The target is a methylated-DNA--[protein]-cysteine S-methyltransferase from Porphyromonas, or possibly one domain of it. The site combines helical surfaces with two loop segments, and the binder is an antibody Fv.

Target sequence: MDRYYFRSPVGIVECLLEESSGKILSCNPCKTADNSLIKYAIESHPKLADAFRCISPAPPQYTLDLLAPSWAPHFWLTLSQIPYGATLSYSELASRLGLSSGFARVTGSQLGRNKHFLLLPCHRVIKSDHTLGGYKWGTQLKRKILDYEQNGQANRYE

Starting design: VH: QVQLVQSGAEVKKPGSSVKVSCRASGGTFSNYVVSWVRQAPGQGLEWMGGIVDIDGETHYAQKFQGRVTITADASTSTAYMELSSLRSEDTAVYYCARESYSGLKGPGGSGKYDYYWGQGTLVTVSS VL: AIRMTQSPSSVSASVGDRVTITCRASQSVVYFLAWYQQKPGKAPKLLIYSASRLQSGVPSRFSGSGSGTDFTLTISSLQPEDFATYYCQQMAESPRTFGPGTKVDIK

Computed backbone of the complex, before any changes:
Amino acid sequence: MDRYYFRSPVGIVECLLEESSGKILSCNPCKTADNSLIKYAIESHPKLADAFRCISPAPPQYTLDLLAPSWAPHFWLTLSQIPYGATLSYSELASRLGLSSGFARVTGSQLGRNKHFLLLPCHRVIKSDHTLGGYKWGTQLKRKILDYEQNGQANRYE
Amino acid sequence: QVQLVQSGAEVKKPGSSVKVSCRASGGTFSNYVVSWVRQAPGQGLEWMGGIVDIDGETHYAQKFQGRVTITADASTSTAYMELSSLRSEDTAVYYCARESYSGLKGPGGSGKYDYYWGQGTLVTVSS
Amino acid sequence: AIRMTQSPSSVSASVGDRVTITCRASQSVVYFLAWYQQKPGKAPKLLIYSASRLQSGVPSRFSGSGSGTDFTLTISSLQPEDFATYYCQQMAESPRTFGPGTKVDIK
């Protein structure tokens, strides 16, 4: 199990990776890392580095260490389908999972179990009253990510 | 399509309470939000609070916290706003507004937004 | 609470003129911004949601732009029925604060 440090538009991401399997155990925001460690991560995992740079899904050779809840087996897959630059409410996410009204709170609770900062787009889920709402890593970081996605579209590809 | 009809104008004494109703007709939508907004004579719009249909969650502007109560009755498609301890500066037109949004929001989205206002209810507070 | 400002507070313009109204938020509201038109004695009417999305039934001469803290409502060719007060409202967090309004007078 190895630690890698990737650069993203909203800061450095610390990623725990099971090297032999390509399983990503967790990703979290990180305040600092040496440039040599970031360079090493790019050399070692260039496509994963691109995913963090572009706020896009992990490449196919990686798997995320996640368990779907029994009440919504497709939870994380459905979440991952929310496009870059868009948002969806908790109640609408519950509806797309085939869940009845009243599951909005349970859906929000499950989003708090996301271990994969940026690679799973929990930042793209908003409250049922259509306000931004909370975020596992703080509301200021949520706004920063969404601001980048709104304005970063033109700078995403080079 | 959806029409919001509010209760009639009211004249109230200082220290009393007022309860304004807002009935939706023409359609039933899930996942809607009702907001209450007031406008004092010659003034701008002031958001007071709102209620989420699905779970009854309410939010209030700090200015009105403790004086305003927002409720909804799904069986009659009616929302209510009650304001207590009235003062002369509470003289205003009180509006309800109802929104629902389906699908994806933002530049990457293709969602549909329904948003309607009631006709307003004049509440006059005088001694 | 997020404070909203609008500029100008009023404008007098002729039919056919391009009118630009700006709205500024004290912190980022991303694209969670709406524009409303209000005529005297009437309820407000939604023109623009999500900063730039035109509401159904609103004439195409109305457009919205911006994101984050700075937003613009544009009327490309002012019509007599556009005499009104225009408000922005941030929708990113409660309380969902309104701007102070901009009055557009037709000469």
């Amino acid at each position: 199990m190895d630690r890698y440090y990737f650069r993203s538009p909203v800061g450095i991401v610390e990623c725990l990776l099971e090297e032999s399997s390509g399983k990503i155990l967790s990703c979290n925001p990180c305040k600092t890392a040496d440039n040599s460690l970031i360079k090493y991560a790019i050399e070692s995992h260039p496509k994963l580095a691109d995913a963090f740079r572009c706020i896009s899904p992990a490449p196919p050779q990686y798997t995320l260490d996640l368990l779907a809840p029994s009440w919504a087996p497709h939870f994380w897959l459905t979440l991952s389908q929310i496009p870059y630059g868009a948002t969806l409410s908790y109640s609408e996410l519950a509806s797309r999972l085939g869940l009845s009204s009243g599951f909005a709170r349970v859906t929000g609770s499950q989003l708090g179990r996301n271990k994969h900062f940026l690679l799973l787009p929990c930042h793209r889920v908003i409250k049922s009253d259509h306000t931004l709402g909370g975020y596992k890593w703080g509301t200021q970081l949520k706004r920063k990510i969404l601001d980048y996605e709104q304005n970063g579209q033109a700078n995403r590809y080079e | 399509q959806v029409q919001l009809v509010q209760s009639g104008a009211e004249v109230k004494k200082p220290g009393s309470s007022v309860k304004v109703s807002c009935r939706a007709s023409g359609g039933t939508f899930s996942n809607y939000v009702v907001s209450w907004v007031r406008q004092a004579p010659g003034q701008g719009l002031e958001w007071m609070g709102g209620i989420v249909d699905i779970d009854g969650e309410t939010h209030y502007a700090q200015k009105f916290q403790g004086r305003v109560t927002i409720t909804a009755d799904a069986s009659t498609s009616t929302a209510y706003m009650e304001l207590s301890s009235l003062r002369s500066e509470d003289t205003a037109v009180y509006y309800c507004a109802r929104e629902s949004y389906s699908g994806l929001k933002g530049p990457g989205g293709s969602g549909k937004y329904d948003y309607y206002w009631g006709q307003g209810t004049l509440v006059t507070v005088s001694s | 609470a997020i404070r909203m400002t609008q500029s100008p507070s009023s404008v007098s313009a002729s039919v056919g003129d391009r009118v630009t109204i700006t709205c500024r938020a004290s912190q980022s509201v991303v694209y969670f911004l709406a524009w409303y038109q209000q005529k005297p004695g009437k309820a407000p009417k939604l023109l623009i949601y999500s900063a730039s999305r035109l509401q159904s039934g609103v004439p195409s001469r109305f457009s919205g732009s911006g994101s984050g803290t700075d937003f613009t409502l544009t009327i490309s060719s002012l019509q007599p029925e556009d005499f009104a007060t225009y408000y922005c409202q941030q929708m990113a967090e409660s309380p969902r604060t309104f701007g102070p309004g901009t009055k557009v007078d037709i000469k």

All structures and outcomes here are computed, so statements about binding describe the quality of a modelled interface that no experiment has tested. Heavy- and light-chain residues carry the prefixes H: and L:, and target residues carry none. Numbering runs sequentially along each chain.

In the starting design, CDR-H3 lies along the target loop around Thr87, and CDR-L3 meets the loop from Asp129 to Leu132. CDR-L1 faces the helix running from Arg143 to Asn151. Each candidate makes one swap in the running best, initially this design.

The first candidate, L:S28Q, ranks worse. In CDR-L1, L:Ser28 hydrogen-bonds to Asp147. Glutamine keeps a backbone hydrogen bond to Arg143 and rests against that residue, but gives up the bond to Asp147, perhaps because it is too long. Contacts gained elsewhere come with losses, including the bond from L:Tyr31 to Thr87.

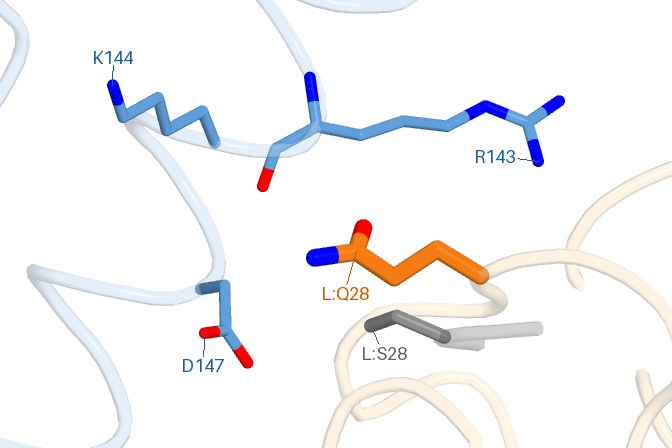
L:S28Q is shown near Arg143, Lys144 and Asp147, with the old side chain gray, the new one orange and target residues blue. Here and below, any dashes link polar atoms that lie close in one sampled model; a bond that most other predictions lack is treated as absent in the text.

H:K105I, in CDR-H3, is predicted to be beneficial and becomes the running best. Lysine and isoleucine make the same backbone-to-backbone hydrogen bond with Thr87, while packing is lost between H:Leu104 and Leu88 and between L:Ser67 and Gln150. The contacts do not explain the gain, although a β-branched residue might steady the extended backbone.

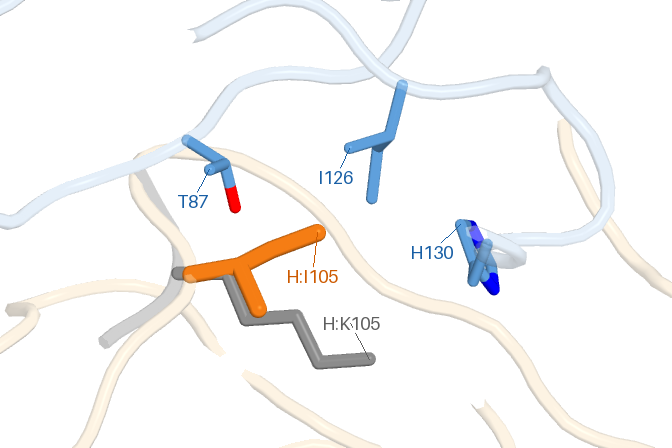
H:K105I is shown with Thr87, Ile126 and His130.

With H:V52T, the ranking is about the same, and the swap is not kept. H:Val52 in CDR-H2 sits against Asp129, whereas the similarly sized threonine leans on Ser128. The added hydroxyl brings no evident advantage.

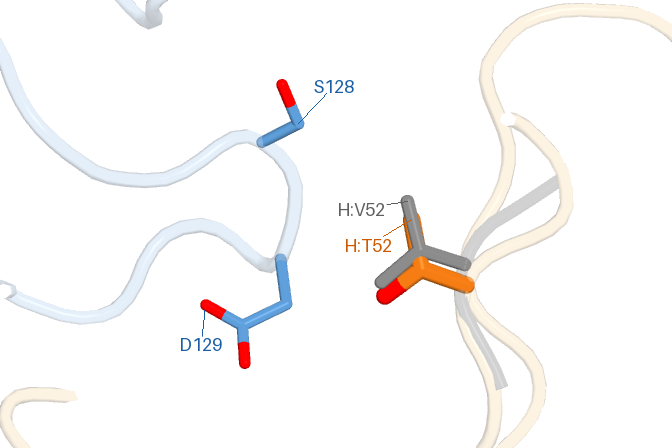
H:V52T appears beside Ser128 and Asp129.

H:V52A is predicted to be neutral, so valine stays. The shorter alanine only grazes Asp129. Together with the threonine result, this suggests that packing at this position contributes little.

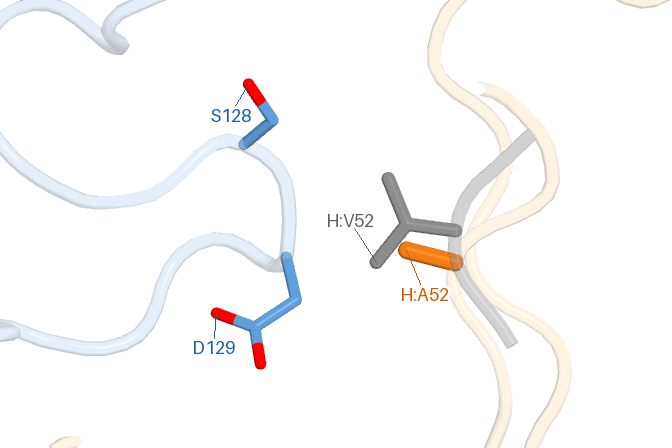
H:V52A is drawn with Ser128 and Asp129.

The candidate H:L104P ranks worse than the running best. H:Leu104 in CDR-H3 makes nonpolar contact with Pro83 and Ala86, and proline retains Pro83 but exchanges Ala86 for Leu88. Hydrogen bonds appear elsewhere, from H:His59 to Asp129 and from H:Gly108 to Gly85. Proline's shorter reach or constrained backbone may outweigh these additions.

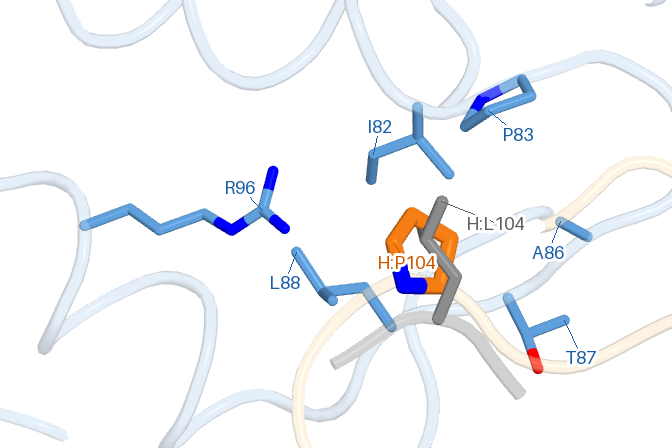
H:L104P is shown among Pro83, Ala86, Leu88 and neighbouring target residues.

L:R96Y is predicted to be strongly deleterious. L:Arg96 in CDR-L3 donates a hydrogen bond to the backbone of Asp129. The tyrosine variant cannot be placed reliably on the target, so its contacts are unknown. A rigid ring plausibly fails to reproduce the reach of arginine's flexible side chain.

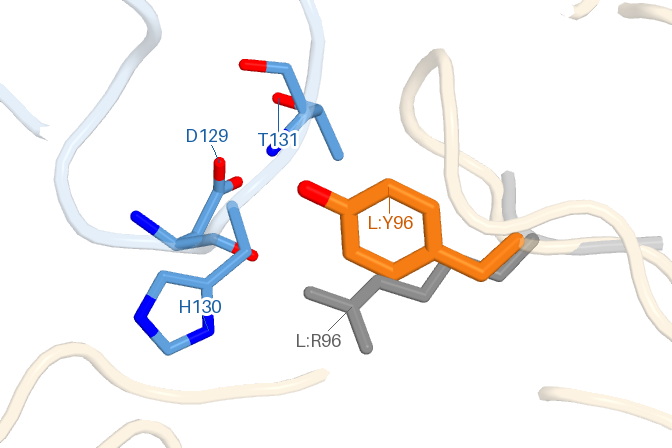
L:R96Y is overlaid on the earlier design's pose, near Asp129, His130 and Thr131.

L:Q27Y leaves the ranking essentially unchanged and is not carried forward. In CDR-L1, L:Gln27 hydrogen-bonds to Arg143, while tyrosine packs against it. The two ways of meeting this arginine appear roughly interchangeable.

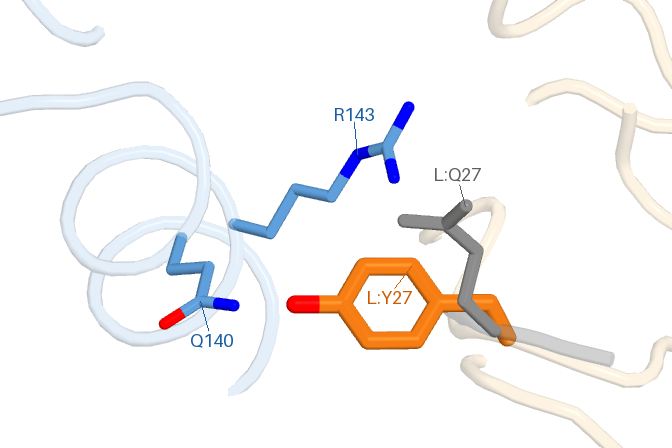
L:Q27Y appears with Gln140 and Arg143.

H:G103I ranks far worse. The backbone of H:Gly103, in CDR-H3, hydrogen-bonds to Glu92, and with isoleucine no dependable binding arrangement emerges. A branched side chain may crowd this close approach or disfavor a backbone shape open to glycine.

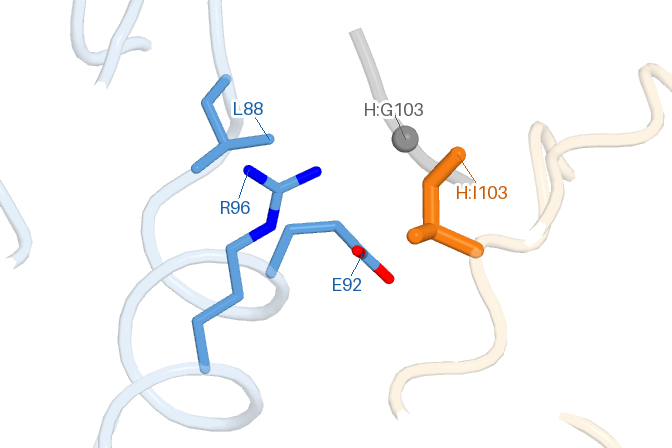
H:G103I is laid onto the earlier design's pose beside Leu88, Glu92 and Arg96.

For H:Y101S, also in CDR-H3, the predicted effect is strongly deleterious. The ring of H:Tyr101 lies against His130, whereas the serine variant's position on the target is uncertain. Serine retains a hydroxyl but has no ring, which points to the broad aromatic surface as the useful feature.

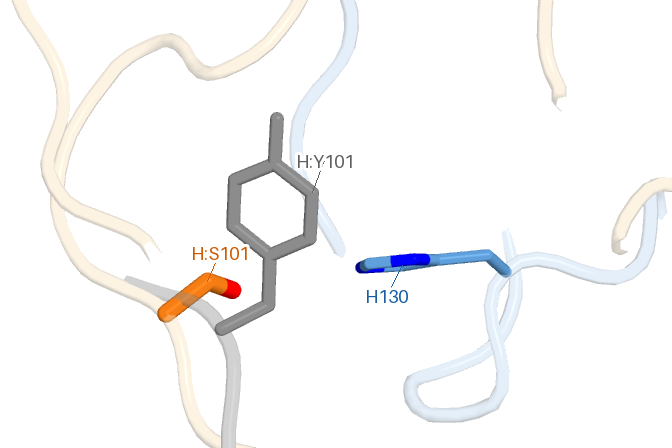
H:Y101S is shown next to His130.

L:F32Y ranks far worse than the running best. L:Phe32 in CDR-L1 covers the hydrophobic side chains of Ile126 and Leu132. Tyrosine adds only a hydroxyl, yet the model yields no trustworthy complex. This patch may lack either room or a polar partner for the extra group.

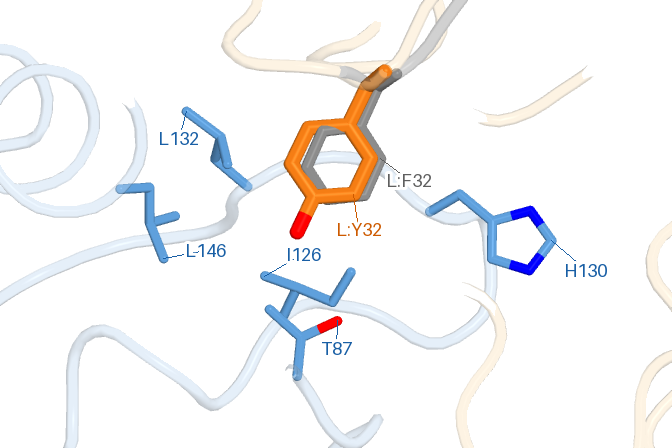
L:F32Y is drawn among Thr87, Ile126, His130, Leu132 and Leu146.

At the adjacent position, L:Y31Q is predicted to be highly deleterious. L:Tyr31 spans two parts of the site, hydrogen-bonding to Thr87 in the loop and resting on Gln150 in the helix. The glutamine variant has no well-defined placement. Its amide can form hydrogen bonds, but probably cannot supply the ring's packing and reach.

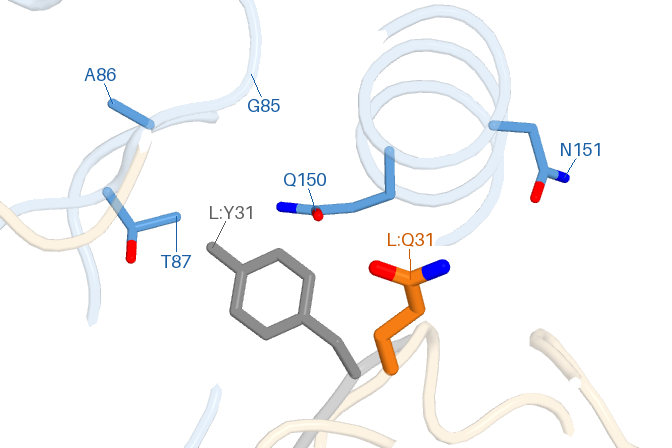
L:Y31Q is shown with Thr87, Gln150 and nearby target residues.

The swap L:S28A ranks far worse. Removing the serine hydroxyl removes the hydrogen bond to Asp147, and alanine makes only a backbone bond to Arg143. A further backbone bond from H:Ile105 to Thr87 does not compensate. Since both alanine and glutamine lose the link to Asp147, a short donor seems to suit this carboxylate.

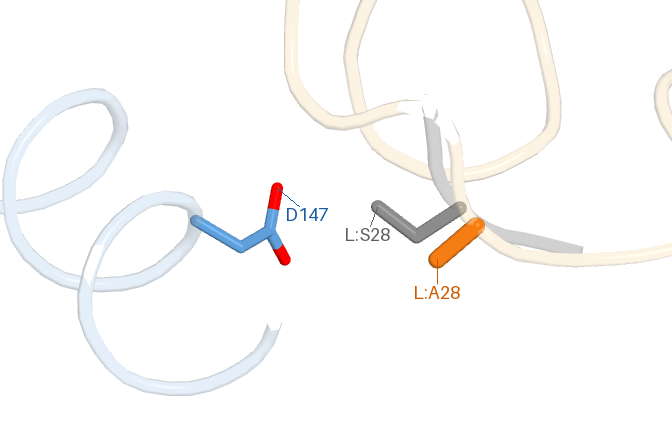
L:S28A appears opposite Asp147.

L:R96G is predicted to be strongly deleterious. Glycine has no side chain to reach the Asp129 backbone, and the variant cannot be positioned with confidence. With both a large aromatic residue and the smallest residue faring badly, arginine's particular length, donor groups or charge are likely to matter.

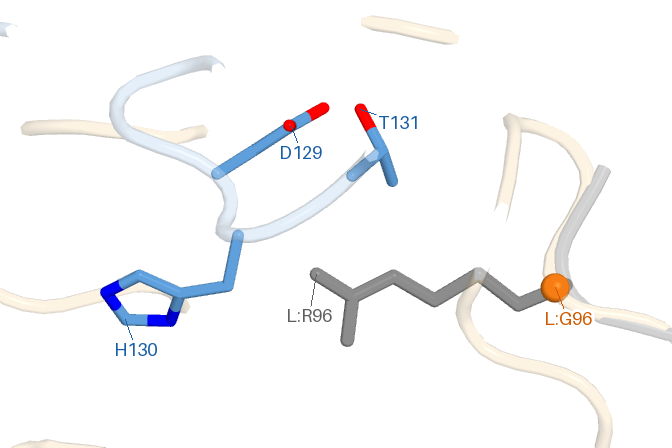
L:R96G is superimposed on the earlier design's pose with Asp129, His130 and Thr131.

L:S94N ranks better and joins H:K105I in the running best. In CDR-L3, L:Ser94 makes only glancing contact with Asp129 and Thr131, whereas asparagine hydrogen-bonds to Asp129. The slightly longer polar side chain apparently closes a gap that serine leaves open.

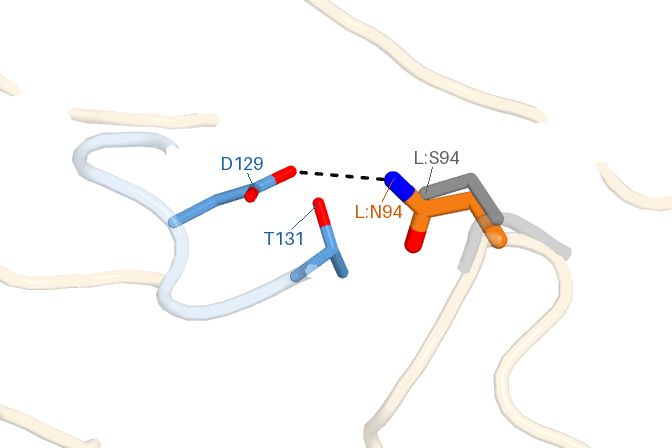
L:S94N is shown beside Asp129 and Thr131.

Against this new running best, H:G103D ranks far worse. Here H:Gly103 just brushes Thr87, Leu88, Glu92 and Arg96, while aspartate forms a salt bridge with Arg96. However, H:Leu104 shifts from Ala86 to Leu88 and Arg96, and L:Tyr31 loses its hydrogen bonding to Thr87. As with isoleucine, adding a side chain seems to disturb the seating of CDR-H3, even when the charge is complementary.

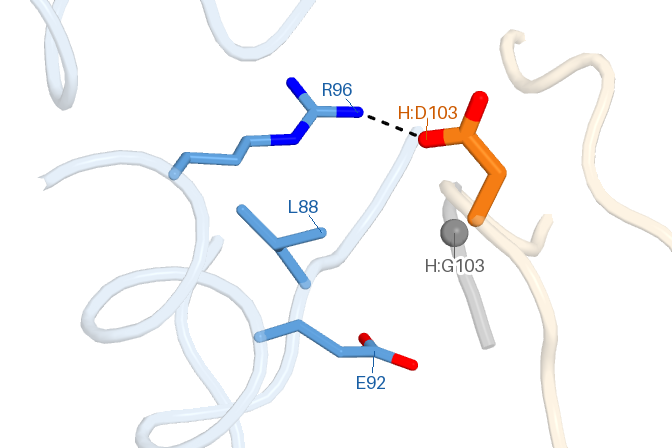
H:G103D is drawn with Leu88, Glu92 and Arg96.

The best design overall is H:K105I + L:S94N. It ranks far better than the starting design, and its interface is predicted with confidence.

Final design: VH: QVQLVQSGAEVKKPGSSVKVSCRASGGTFSNYVVSWVRQAPGQGLEWMGGIVDIDGETHYAQKFQGRVTITADASTSTAYMELSSLRSEDTAVYYCARESYSGLIGPGGSGKYDYYWGQGTLVTVSS VL: AIRMTQSPSSVSASVGDRVTITCRASQSVVYFLAWYQQKPGKAPKLLIYSASRLQSGVPSRFSGSGSGTDFTLTISSLQPEDFATYYCQQMAENPRTFGPGTKVDIK

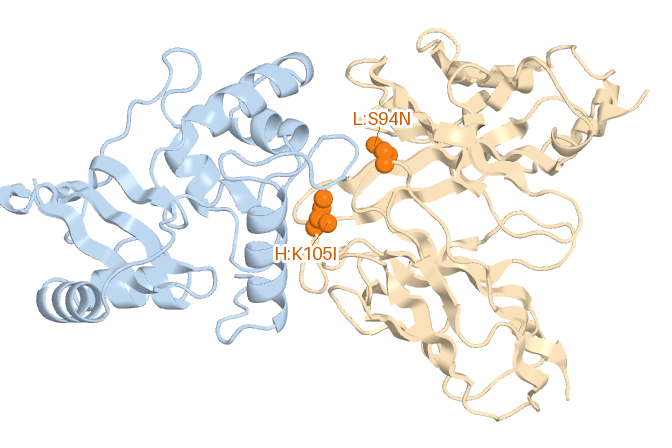
The whole final complex is shown with the target pale blue, the binder pale orange and the side chains that differ from the start as orange spheres.

Against this target, the predictions favor closely fitted nonpolar and aromatic side chains: L:Phe32 on Ile126 and Leu132, H:Tyr101 on His130, H:Leu104 on Pro83 and Ala86, and L:Tyr31 between Thr87 and Gln150. They prefer isoleucine to lysine at H:105, where the final model shows backbone pairing with Thr87 and packing against Ile126. They also favor hydrogen-bonding groups of suitable length, with L:Ser28 at Asp147, L:Asn94 at Asp129 and L:Arg96 at the Asp129 backbone.

H:Val52 and L:Gln27 tolerate the swaps tried. The models disfavor adding a side chain at H:Gly103, placing proline at H:104, adding a hydroxyl to L:Phe32, removing the ring of H:Tyr101 or L:Tyr31, and replacing L:Ser28 or L:Arg96. A new polar contact appears most useful when it leaves the established ones in place.